# Reading a nanobody's interface with a bacterial toxin

The target is a bacterial toxin: MTRWDPEKNKRLKRGRGVSFEELMAAEVLVECEHPVRHNQGMLLVLLNDYVWVIPFVDDGGEMFLKTAFPSRKYTKRLLRGESL

The starting nanobody, numbered sequentially along its chain: QVQLQESGGGLVQPGGSLRLSCAASGFTPSDYQLSWVRQAPGEGREWVSYITRRLENIYYARSVKGRFTIARDNVKNTLYLLMDSLKSDDTAVYYCARVGMDADSDEPDYHWGQGTQVTVSS

Structure prediction before any mutation:
């Protein structure tokens, strides 16, 4: 199950033009976890021609999405056919 | 040592089927996102299919959706790609990949197999 702060979601939609609902419906390119900080990870998703980075924390197998930001770096790698 | 070894490629006629296998060792495959990626001659790599860990989601590239099936066998530590209705455009080297995160850079960290050739020709 995936969760988030509803107020953060509202600010994201207003400020960055995306919501967590839209991001979770987008194509997930990468899901990975920090090897030392065991409850932390990130998603890379493709939405509106950009790669978005979504840091998350894991609590008992549920993902809590902290924020989302577009990444020019990962978007360029994707367009070149490179590994993200 | 993390190791991924692909097999099952070969020459097949259009409309044919193949099953690719990726034998994994040195890690627990169910703890990671696992992927199939392909590369045709003279082209960049194309992501074909993924199994994500936490979302329990399976994804397919648009060009293969409905024709390819990804599956994981946790008893055999093997990832499969079942390919049906093969077309000439599917000709490529197919790679298995494990996706993690680099502890130092917080960026994705990939381990790749050696690849297996799939050739679809009439």
């Amino acid at each position: 199950m995936t969760r988030w702060d509803p107020e953060k979601n509202k600010r994201l939609k207003r400020g960055r033009g995306v919501s967590f609902e839209e991001l979770m419906a987008a194509e997930v390119l990468v899901e990975c976890e920090h090897p030392v900080r065991h409850n932390q990870g990130m998603l890379l998703v493709l939405l509106n021609d950009y790669v978005w980075v979504i840091p998350f924390v894991d609590d008992g197998g549920e993902m809590f999405l902290k924020t989302a930001f577009p990444s020019r770096k990962y978007t360029k790698r994707l367009l070149r056919g490179e590994s993200l | 040592q993390v190791q991924l070894q692909e097999s099952g490629g070969g020459l097949v006629q259009p409309g044919g089927s193949l099953r690719l296998s990726c034998a994994a060792s040195g890690f627990t495959p169910s703890d990671y996102q696992l992927s199939w990626v392909r590369q045709a001659p003279g082209e960049g790599r194309e992501w074909v299919s993924y199994i994500t860990r936490r979302l329990e989601n399976i994804y397919y590239a648009r060009s293969v959706k409905g024709r390819f099936t990804i599956a994981r066998d946790n008893v055999k530590n093997t990832l499969y790609l079942l390919m049906d209705s093969l077309k000439s455009d599917d000709t490529a080297v197919y790679y298995c990949a494990r996706v993690g995160m680099d502890a130092d850079s917080d960026e994705p960290d990939y381990h790749w197999g050696q690849g297996t050739q799939v050739t679809v020709s009439s």

All structures and binding effects here are computed, and only experiments could confirm them.

## Polar side chains in CDR3 and CDR2

Problem: What does aspartate in place of Glu107, in the binder's CDR3, do to the starting design?

Solution: It is predicted to be neutral, so the start remains the template, the best design so far. Glu107 forms salt bridges with target Lys73 and Arg77. The shorter aspartate keeps Lys73 and trades Arg77 for a hydrogen bond to target Tyr74, apparently an even exchange.

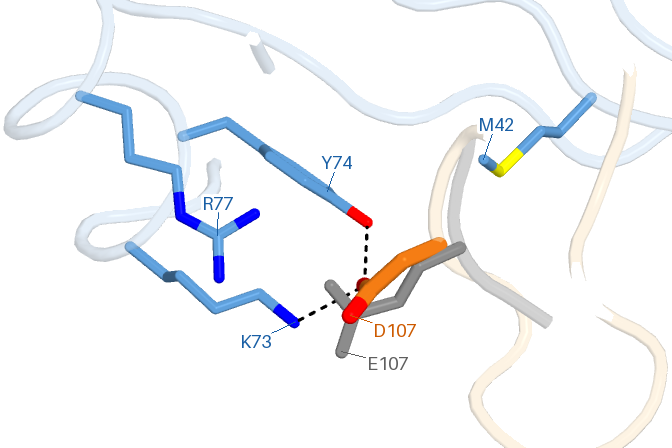
Aspartate in place of Glu107, with the old side chain gray, the new one orange, and target Met42, Lys73, Tyr74 and Arg77 blue. Dashes in these pictures mark polar contacts in a single prediction; some don't hold up in repeat predictions, and the text doesn't count them.

Problem: How does glutamine in place of Arg54, in CDR2, compare?

Solution: This candidate is predicted to bind worse and is set aside. Arg54 pairs with target Glu33 and Asp58, lies against Glu31, Phe56 and Met63, and hydrogen-bonds to Glu31 through its backbone. The glutamine version cannot be placed reliably, but the missing positive charge probably matters in so acidic a patch.

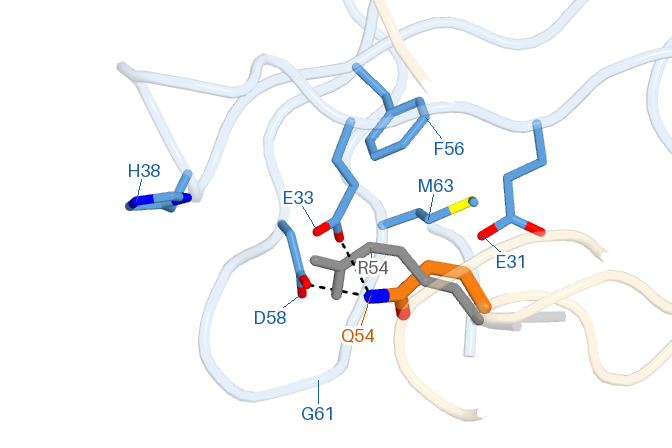
Glutamine in place of Arg54, near target Glu31, Glu33, Phe56 and Asp58.

Problem: What follows from arginine in place of Asn57, also in CDR2?

Solution: The candidate ranks far higher and becomes the template. Asn57 has no consistent partner, whereas arginine hydrogen-bonds to the backbone of target Met24 and Ala26 and rests against Met24 and Val28. Binder Leu55 also gains a backbone hydrogen bond to target Glu31 and contact with Leu43. Arginine's length likely lets it reach carbonyl oxygens that asparagine cannot.

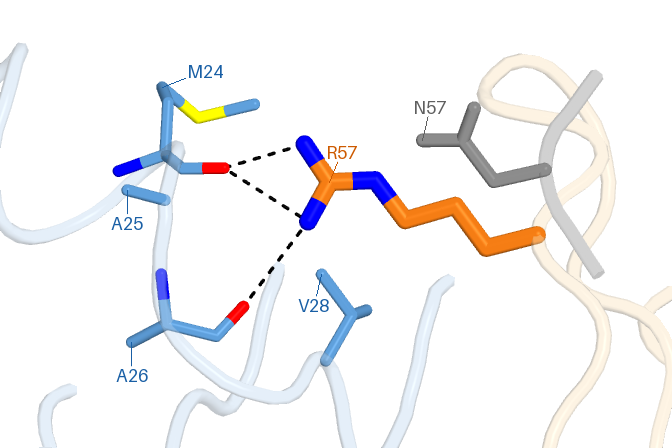
Arginine in place of Asn57, beside target Met24, Ala25, Ala26 and Val28.

Problem: What happens in CDR3 with alanine in place of Met101 and glutamine in place of Glu107?

Solution: The pair is predicted to be strongly deleterious and is dropped. Met101 nestles among target Cys32, Glu33, His34, Gly41 and Met42, while Glu107 pairs with target Lys73 and Arg77. No dependable structure emerges, and the cause could be lost packing, lost charge or both.

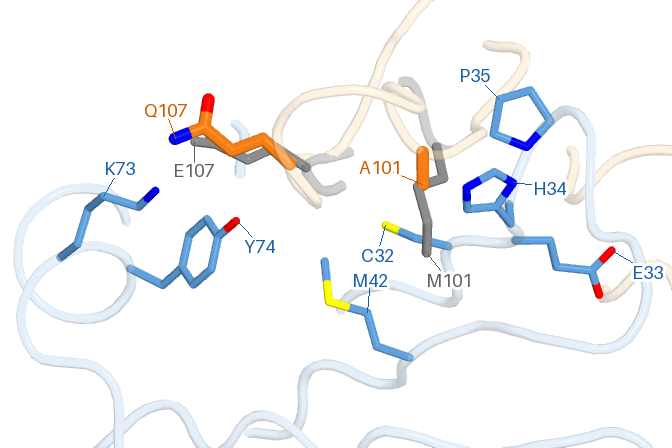
Alanine in place of Met101 and glutamine in place of Glu107, with target Cys32, His34, Met42 and Lys73.

## The CDR1 and CDR3 loops

Problem: Does valine in place of Pro29, in the binder's CDR1, change anything?

Solution: It is predicted to bind better, and Val29 joins Arg57 in the template. Neither proline nor valine touches the target consistently, and binder Tyr110 loses a hydrogen bond to the backbone of target Leu84. The contacts do not explain this gain.

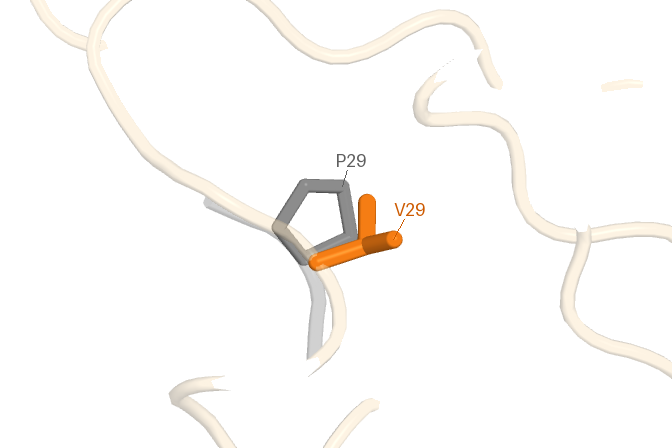
Valine in place of Pro29, with no target residue near enough to draw.

Problem: How does tyrosine in place of Glu107 fare?

Solution: This candidate is expected to be a much weaker binder, so glutamate stays. Its position on the toxin is uncertain. Tyrosine can form hydrogen bonds, but its bulky, uncharged ring is presumably a poor replacement for an acid beside target Lys73 and Arg77.

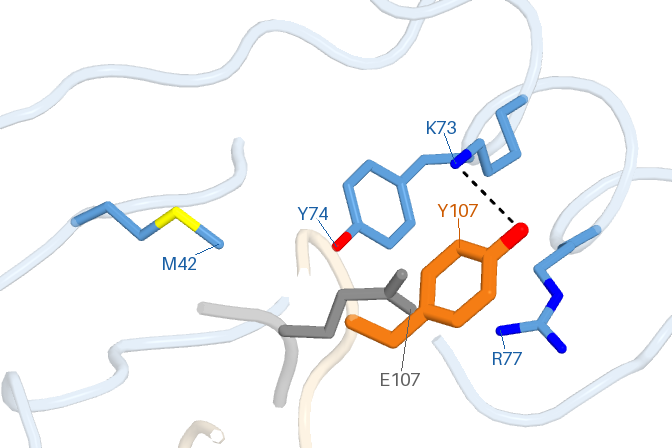
Tyrosine in place of Glu107, near target Lys73, Tyr74 and Arg77.

Problem: What about proline in place of Ala103, in CDR3?

Solution: Predicted binding is about the same, and the template keeps alanine. Either residue rests against Pro35 in a target loop, which suggests that a compact nonpolar side chain is enough here.

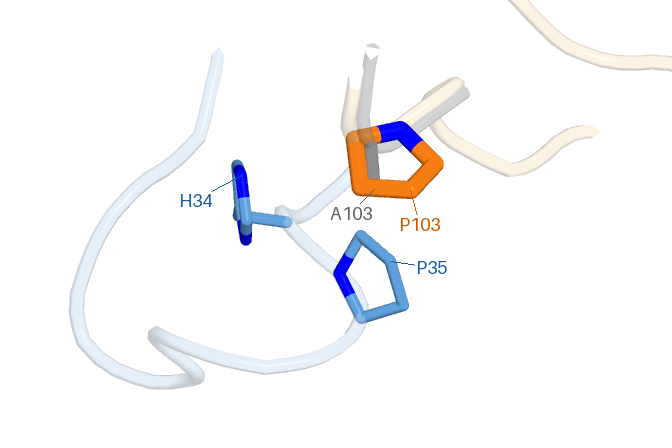
Proline in place of Ala103, beside target His34 and Pro35.

## Along the target strand from Glu31 to Glu33

Problem: How does CDR2 respond to serine in place of Arg54 together with isoleucine in place of Leu55?

Solution: The candidate ranks far lower and is not kept. Serine has neither the charge nor the reach of Arg54 toward target Glu33 and Asp58. Isoleucine branches closer to the backbone than Leu55, which fits against target Met24, Val28, Leu43 and Met63. The modelled complex is unreliable, and either substitution may contribute.

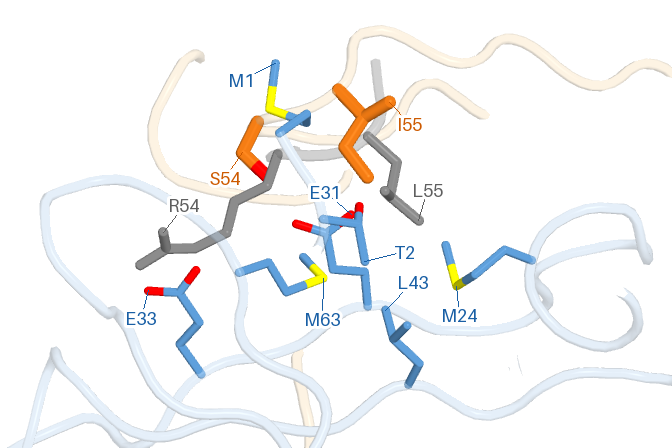
Serine in place of Arg54 and isoleucine in place of Leu55, overlaid on the template's pose near target Met24, Glu31, Glu33 and Met63.

Problem: What is the effect of glutamine in place of Gly100, in CDR3?

Solution: Binding is predicted to be much weaker, so glycine remains. Gly100 only grazes target Cys32, and the candidate has no clear placement. The loop may lack room for a side chain here, or need a backbone shape that glycine adopts most easily.

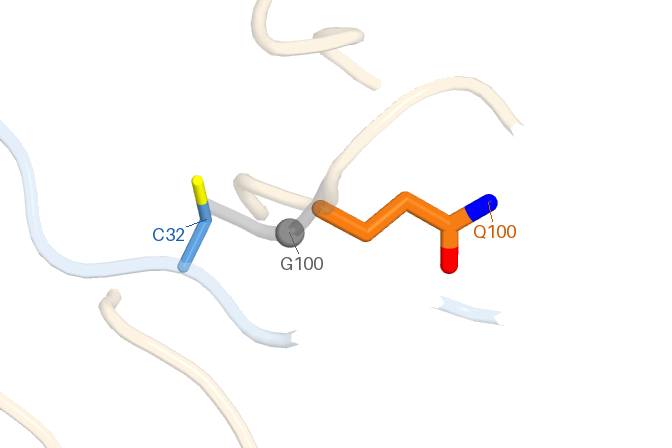
Glutamine in place of Gly100, next to target Cys32.

Problem: Where does lysine in place of Arg54 rank?

Solution: It ranks about level with the template, which keeps arginine. Lysine preserves the salt bridges to target Glu33 and Asp58 and the backbone hydrogen bond to Glu31, though it no longer lies against Glu31 or Phe56. A long, positive side chain seems to matter more than that extra packing.

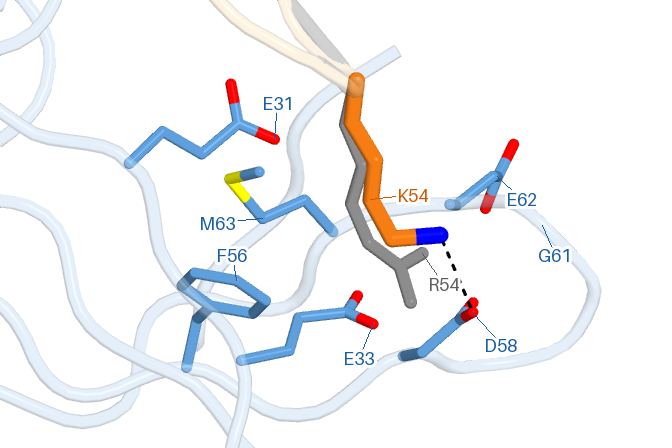
Lysine in place of Arg54, among target Glu31, Glu33, Asp58 and Met63.

Problem: What comes of glycine in place of Arg53, in CDR2, combined with serine in place of Ala103?

Solution: The combination is predicted to bind far worse and is discarded. Arg53 forms a salt bridge with target Glu33 and a backbone hydrogen bond to Glu31, while Ala103 touches target Pro35. Glycine removes the charge and may loosen CDR2, and serine adds polarity at a nonpolar contact. No trustworthy structure results, and neither substitution is tested alone.

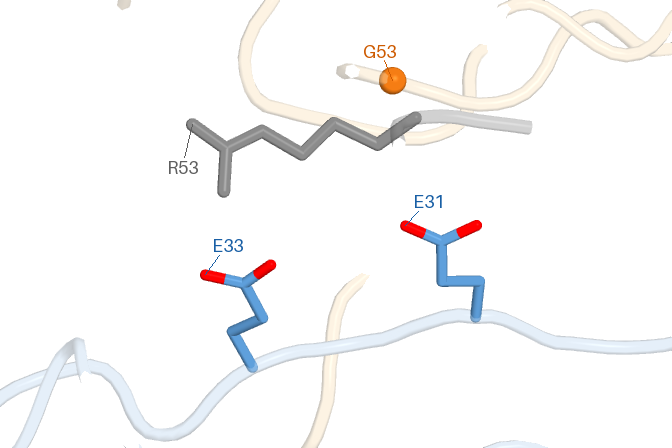
Glycine in place of Arg53, overlaid on the template's pose beside target Glu31 and Glu33.

## Around target Met42, Leu43 and Met63

Problem: What do tryptophan in place of Leu55 and phenylalanine in place of Tyr59 do to CDR2?

Solution: Together they are predicted to be highly deleterious, and the template stands. Tryptophan still touches target Met24 and Met63 but gives up Val28, Leu43 and the backbone hydrogen bond to Glu31. Phenylalanine, lacking tyrosine's hydroxyl, keeps target Glu27 but loses the packing and hydrogen bond at Val28.

Nearby, binder Arg54 gains a salt bridge to target Glu31, while binder Thr52 stops packing there. Binder Arg57 loses its hydrogen bond to target Met24 and its contact with Val28. The pair appears to unsettle the whole loop.

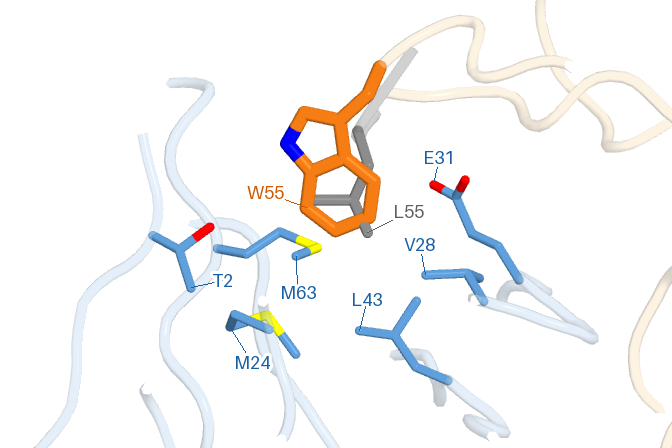
Tryptophan in place of Leu55, with target Met24, Val28, Leu43 and Met63.

Problem: How does CDR3 take tryptophan in place of Met101?

Solution: A far weaker binder is expected, so methionine is retained. The candidate has no convincing bound arrangement. Flexible methionine fits between target Cys32, His34, Gly41 and Met42, a space that is probably too tight for a large, rigid ring.

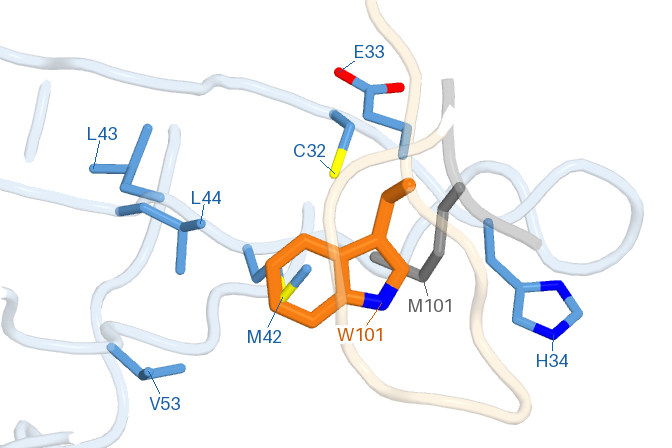
Tryptophan in place of Met101, overlaid on the template's pose near target Cys32, His34 and Met42.

Problem: And methionine in place of Leu55?

Solution: It is predicted to bind more weakly, and leucine stays. Methionine holds the backbone hydrogen bond to target Glu31 and still meets Val28 and Leu43, but loses Met24 and Met63. Leucine's forked tip seems to cover this hydrophobic patch more fully.

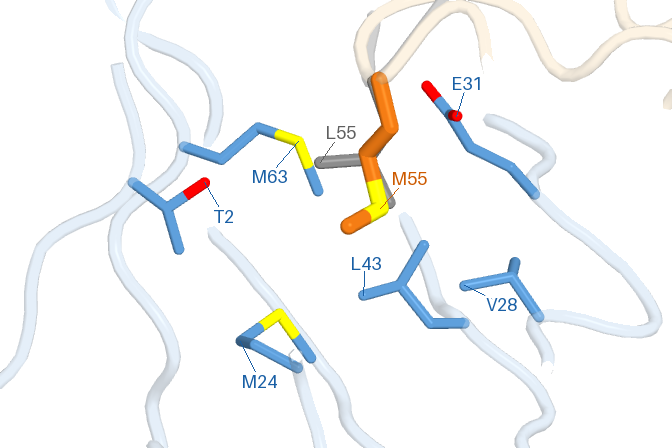
Methionine in place of Leu55, among target Met24, Val28, Leu43 and Met63.

Problem: What does isoleucine in place of Arg54 do?

Solution: The candidate ranks lower and is left behind. Isoleucine retains the contacts with target Glu31, Phe56, Asp58 and Met63 but cannot form salt bridges. Binder Arg53 picks one up with target Asp58, while binder Leu55 and Tyr110 lose touch with target Val28 and Ser83, respectively. Set beside the lysine result, this suggests that packing cannot stand in for charge at position 54.

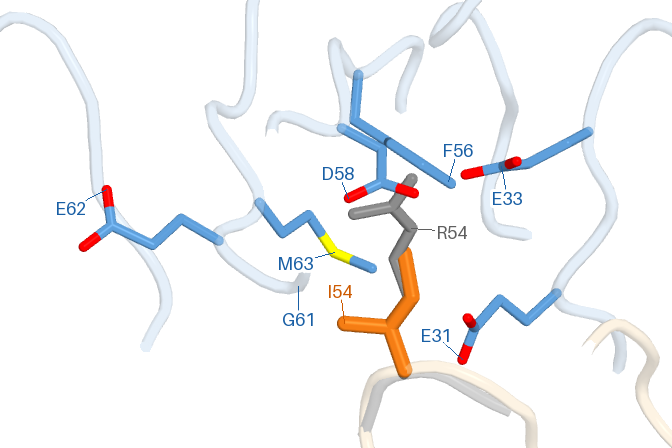
Isoleucine in place of Arg54, near target Glu33, Phe56, Asp58 and Met63.

## Across CDR3 and CDR2

Problem: What is the result of aspartate in place of Ala103?

Solution: It is predicted to bind much worse, so alanine remains. Alanine sits against target Pro35, while the aspartate version cannot be positioned with confidence. Since proline is tolerated here, the likely cost is pressing a charged, water-loving group onto a nonpolar ring.

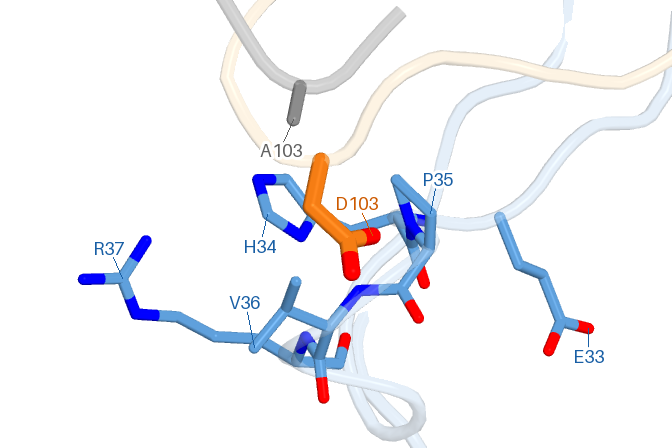
Aspartate in place of Ala103, overlaid on the template's pose near target His34, Pro35 and Arg37.

Problem: How does isoleucine in place of Val99, early in CDR3, compare?

Solution: The substitution is predicted to be neutral and is not carried forward. Both residues merely brush target Val30, Glu31 and Cys32, so the added carbon apparently finds little to engage.

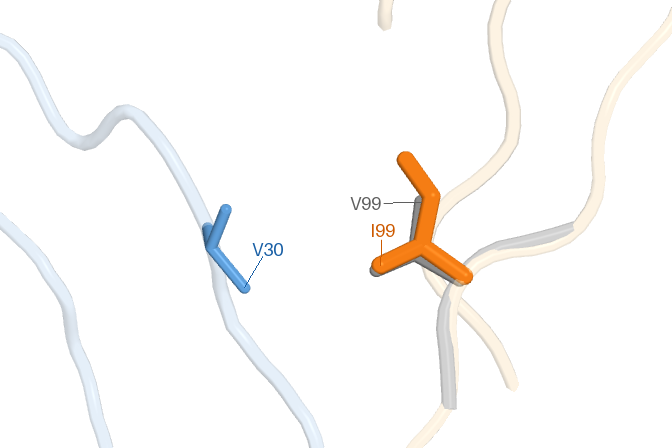
Isoleucine in place of Val99, beside target Val30.

Problem: What happens with arginine in place of Glu107?

Solution: This candidate ranks far lower, leaving the template unchanged. Its binding geometry is unresolved, but reversing the charge would be expected to turn attraction to target Lys73 and Arg77 into repulsion. Of the replacements tried here, only acidic aspartate holds level.

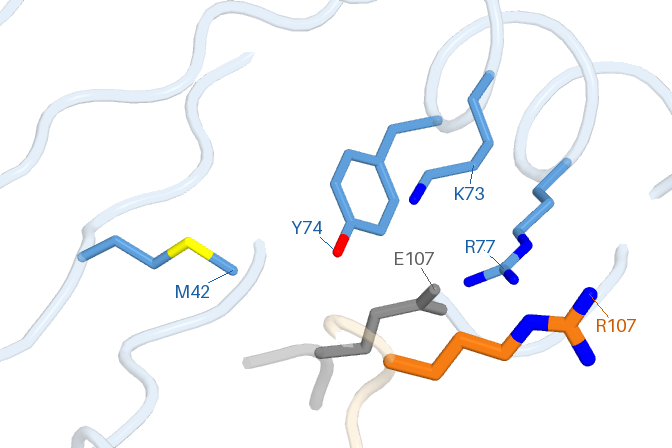
Arginine in place of Glu107, near target Lys73, Tyr74 and Arg77.

Problem: What about tyrosine in place of Arg53 along with tyrosine in place of Asp106?

Solution: The candidate is predicted to bind more tightly and becomes the template. In CDR2, Tyr53 exchanges the salt bridge with target Glu33 for a hydrogen bond, keeps the backbone bond to Glu31, and lies against Glu31 as well as Glu33. In CDR3, Tyr106 rests on target His34, which Asp106 only skims. Binder Thr52 loses contact with target Val28. The broad aromatic rings plausibly improve packing, though neither can be credited alone.

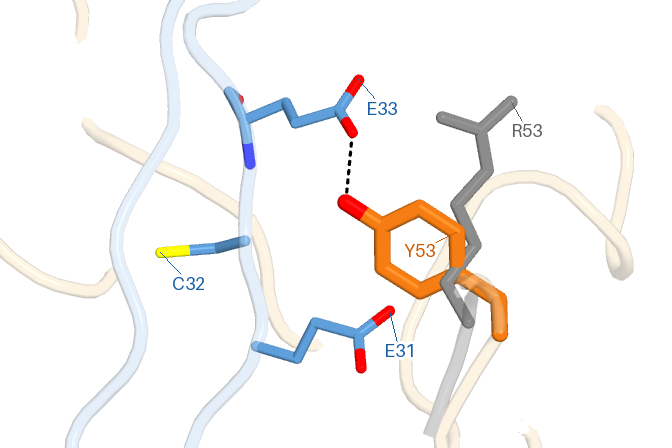
Tyrosine in place of Arg53, beside target Glu31, Cys32 and Glu33.

## The whole interface

The best design overall carries Val29, Tyr53, Arg57 and Tyr106. It is predicted to bind far better than the start, and its interface is modelled with confidence.

Its sequence: QVQLQESGGGLVQPGGSLRLSCAASGFTVSDYQLSWVRQAPGEGREWVSYITYRLERIYYARSVKGRFTIARDNVKNTLYLLMDSLKSDDTAVYYCARVGMDADSYEPDYHWGQGTQVTVSS

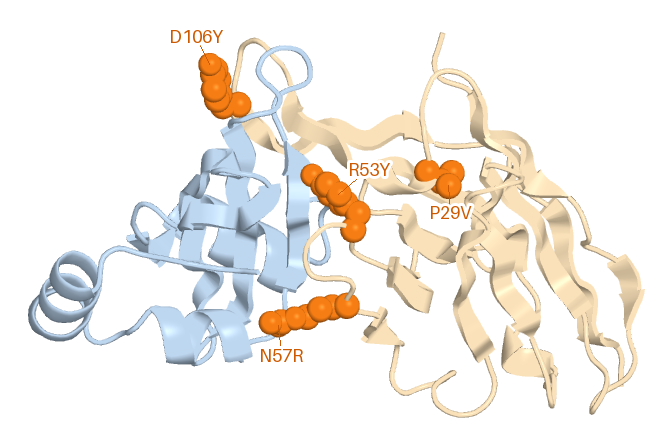
The final complex, with the target pale blue, the binder pale orange and the side chains that differ from the start as orange spheres.

In CDR2, the predictions favor a backbone that hydrogen-bonds to target Glu31 from positions 53 to 55. Position 54 calls for arginine or lysine to meet target Glu33 and Asp58, and leucine suits the hydrophobic patch at 55. Arginine at 57, which reaches the target backbone at Met24 and Ala26, gives the largest predicted gain. Binder Gln33, Tyr50 and Tyr59 add hydrogen bonds to the target backbone between Val28 and Glu31.

In CDR3, they favor glycine at 100, methionine at 101, a compact nonpolar residue at 103 and an acid at 107 facing target Lys73. Binder Pro108 and Tyr110 extend the interface to target Leu84. Tyrosines at 53 and 106 are favored as a pair, and valine at 29 for reasons the contacts leave open.

The predictions argue against removing the charge at 54 or 107, reversing it at 107, placing an acid at 103, reshaping Leu55, or adding bulk at 100 or 101.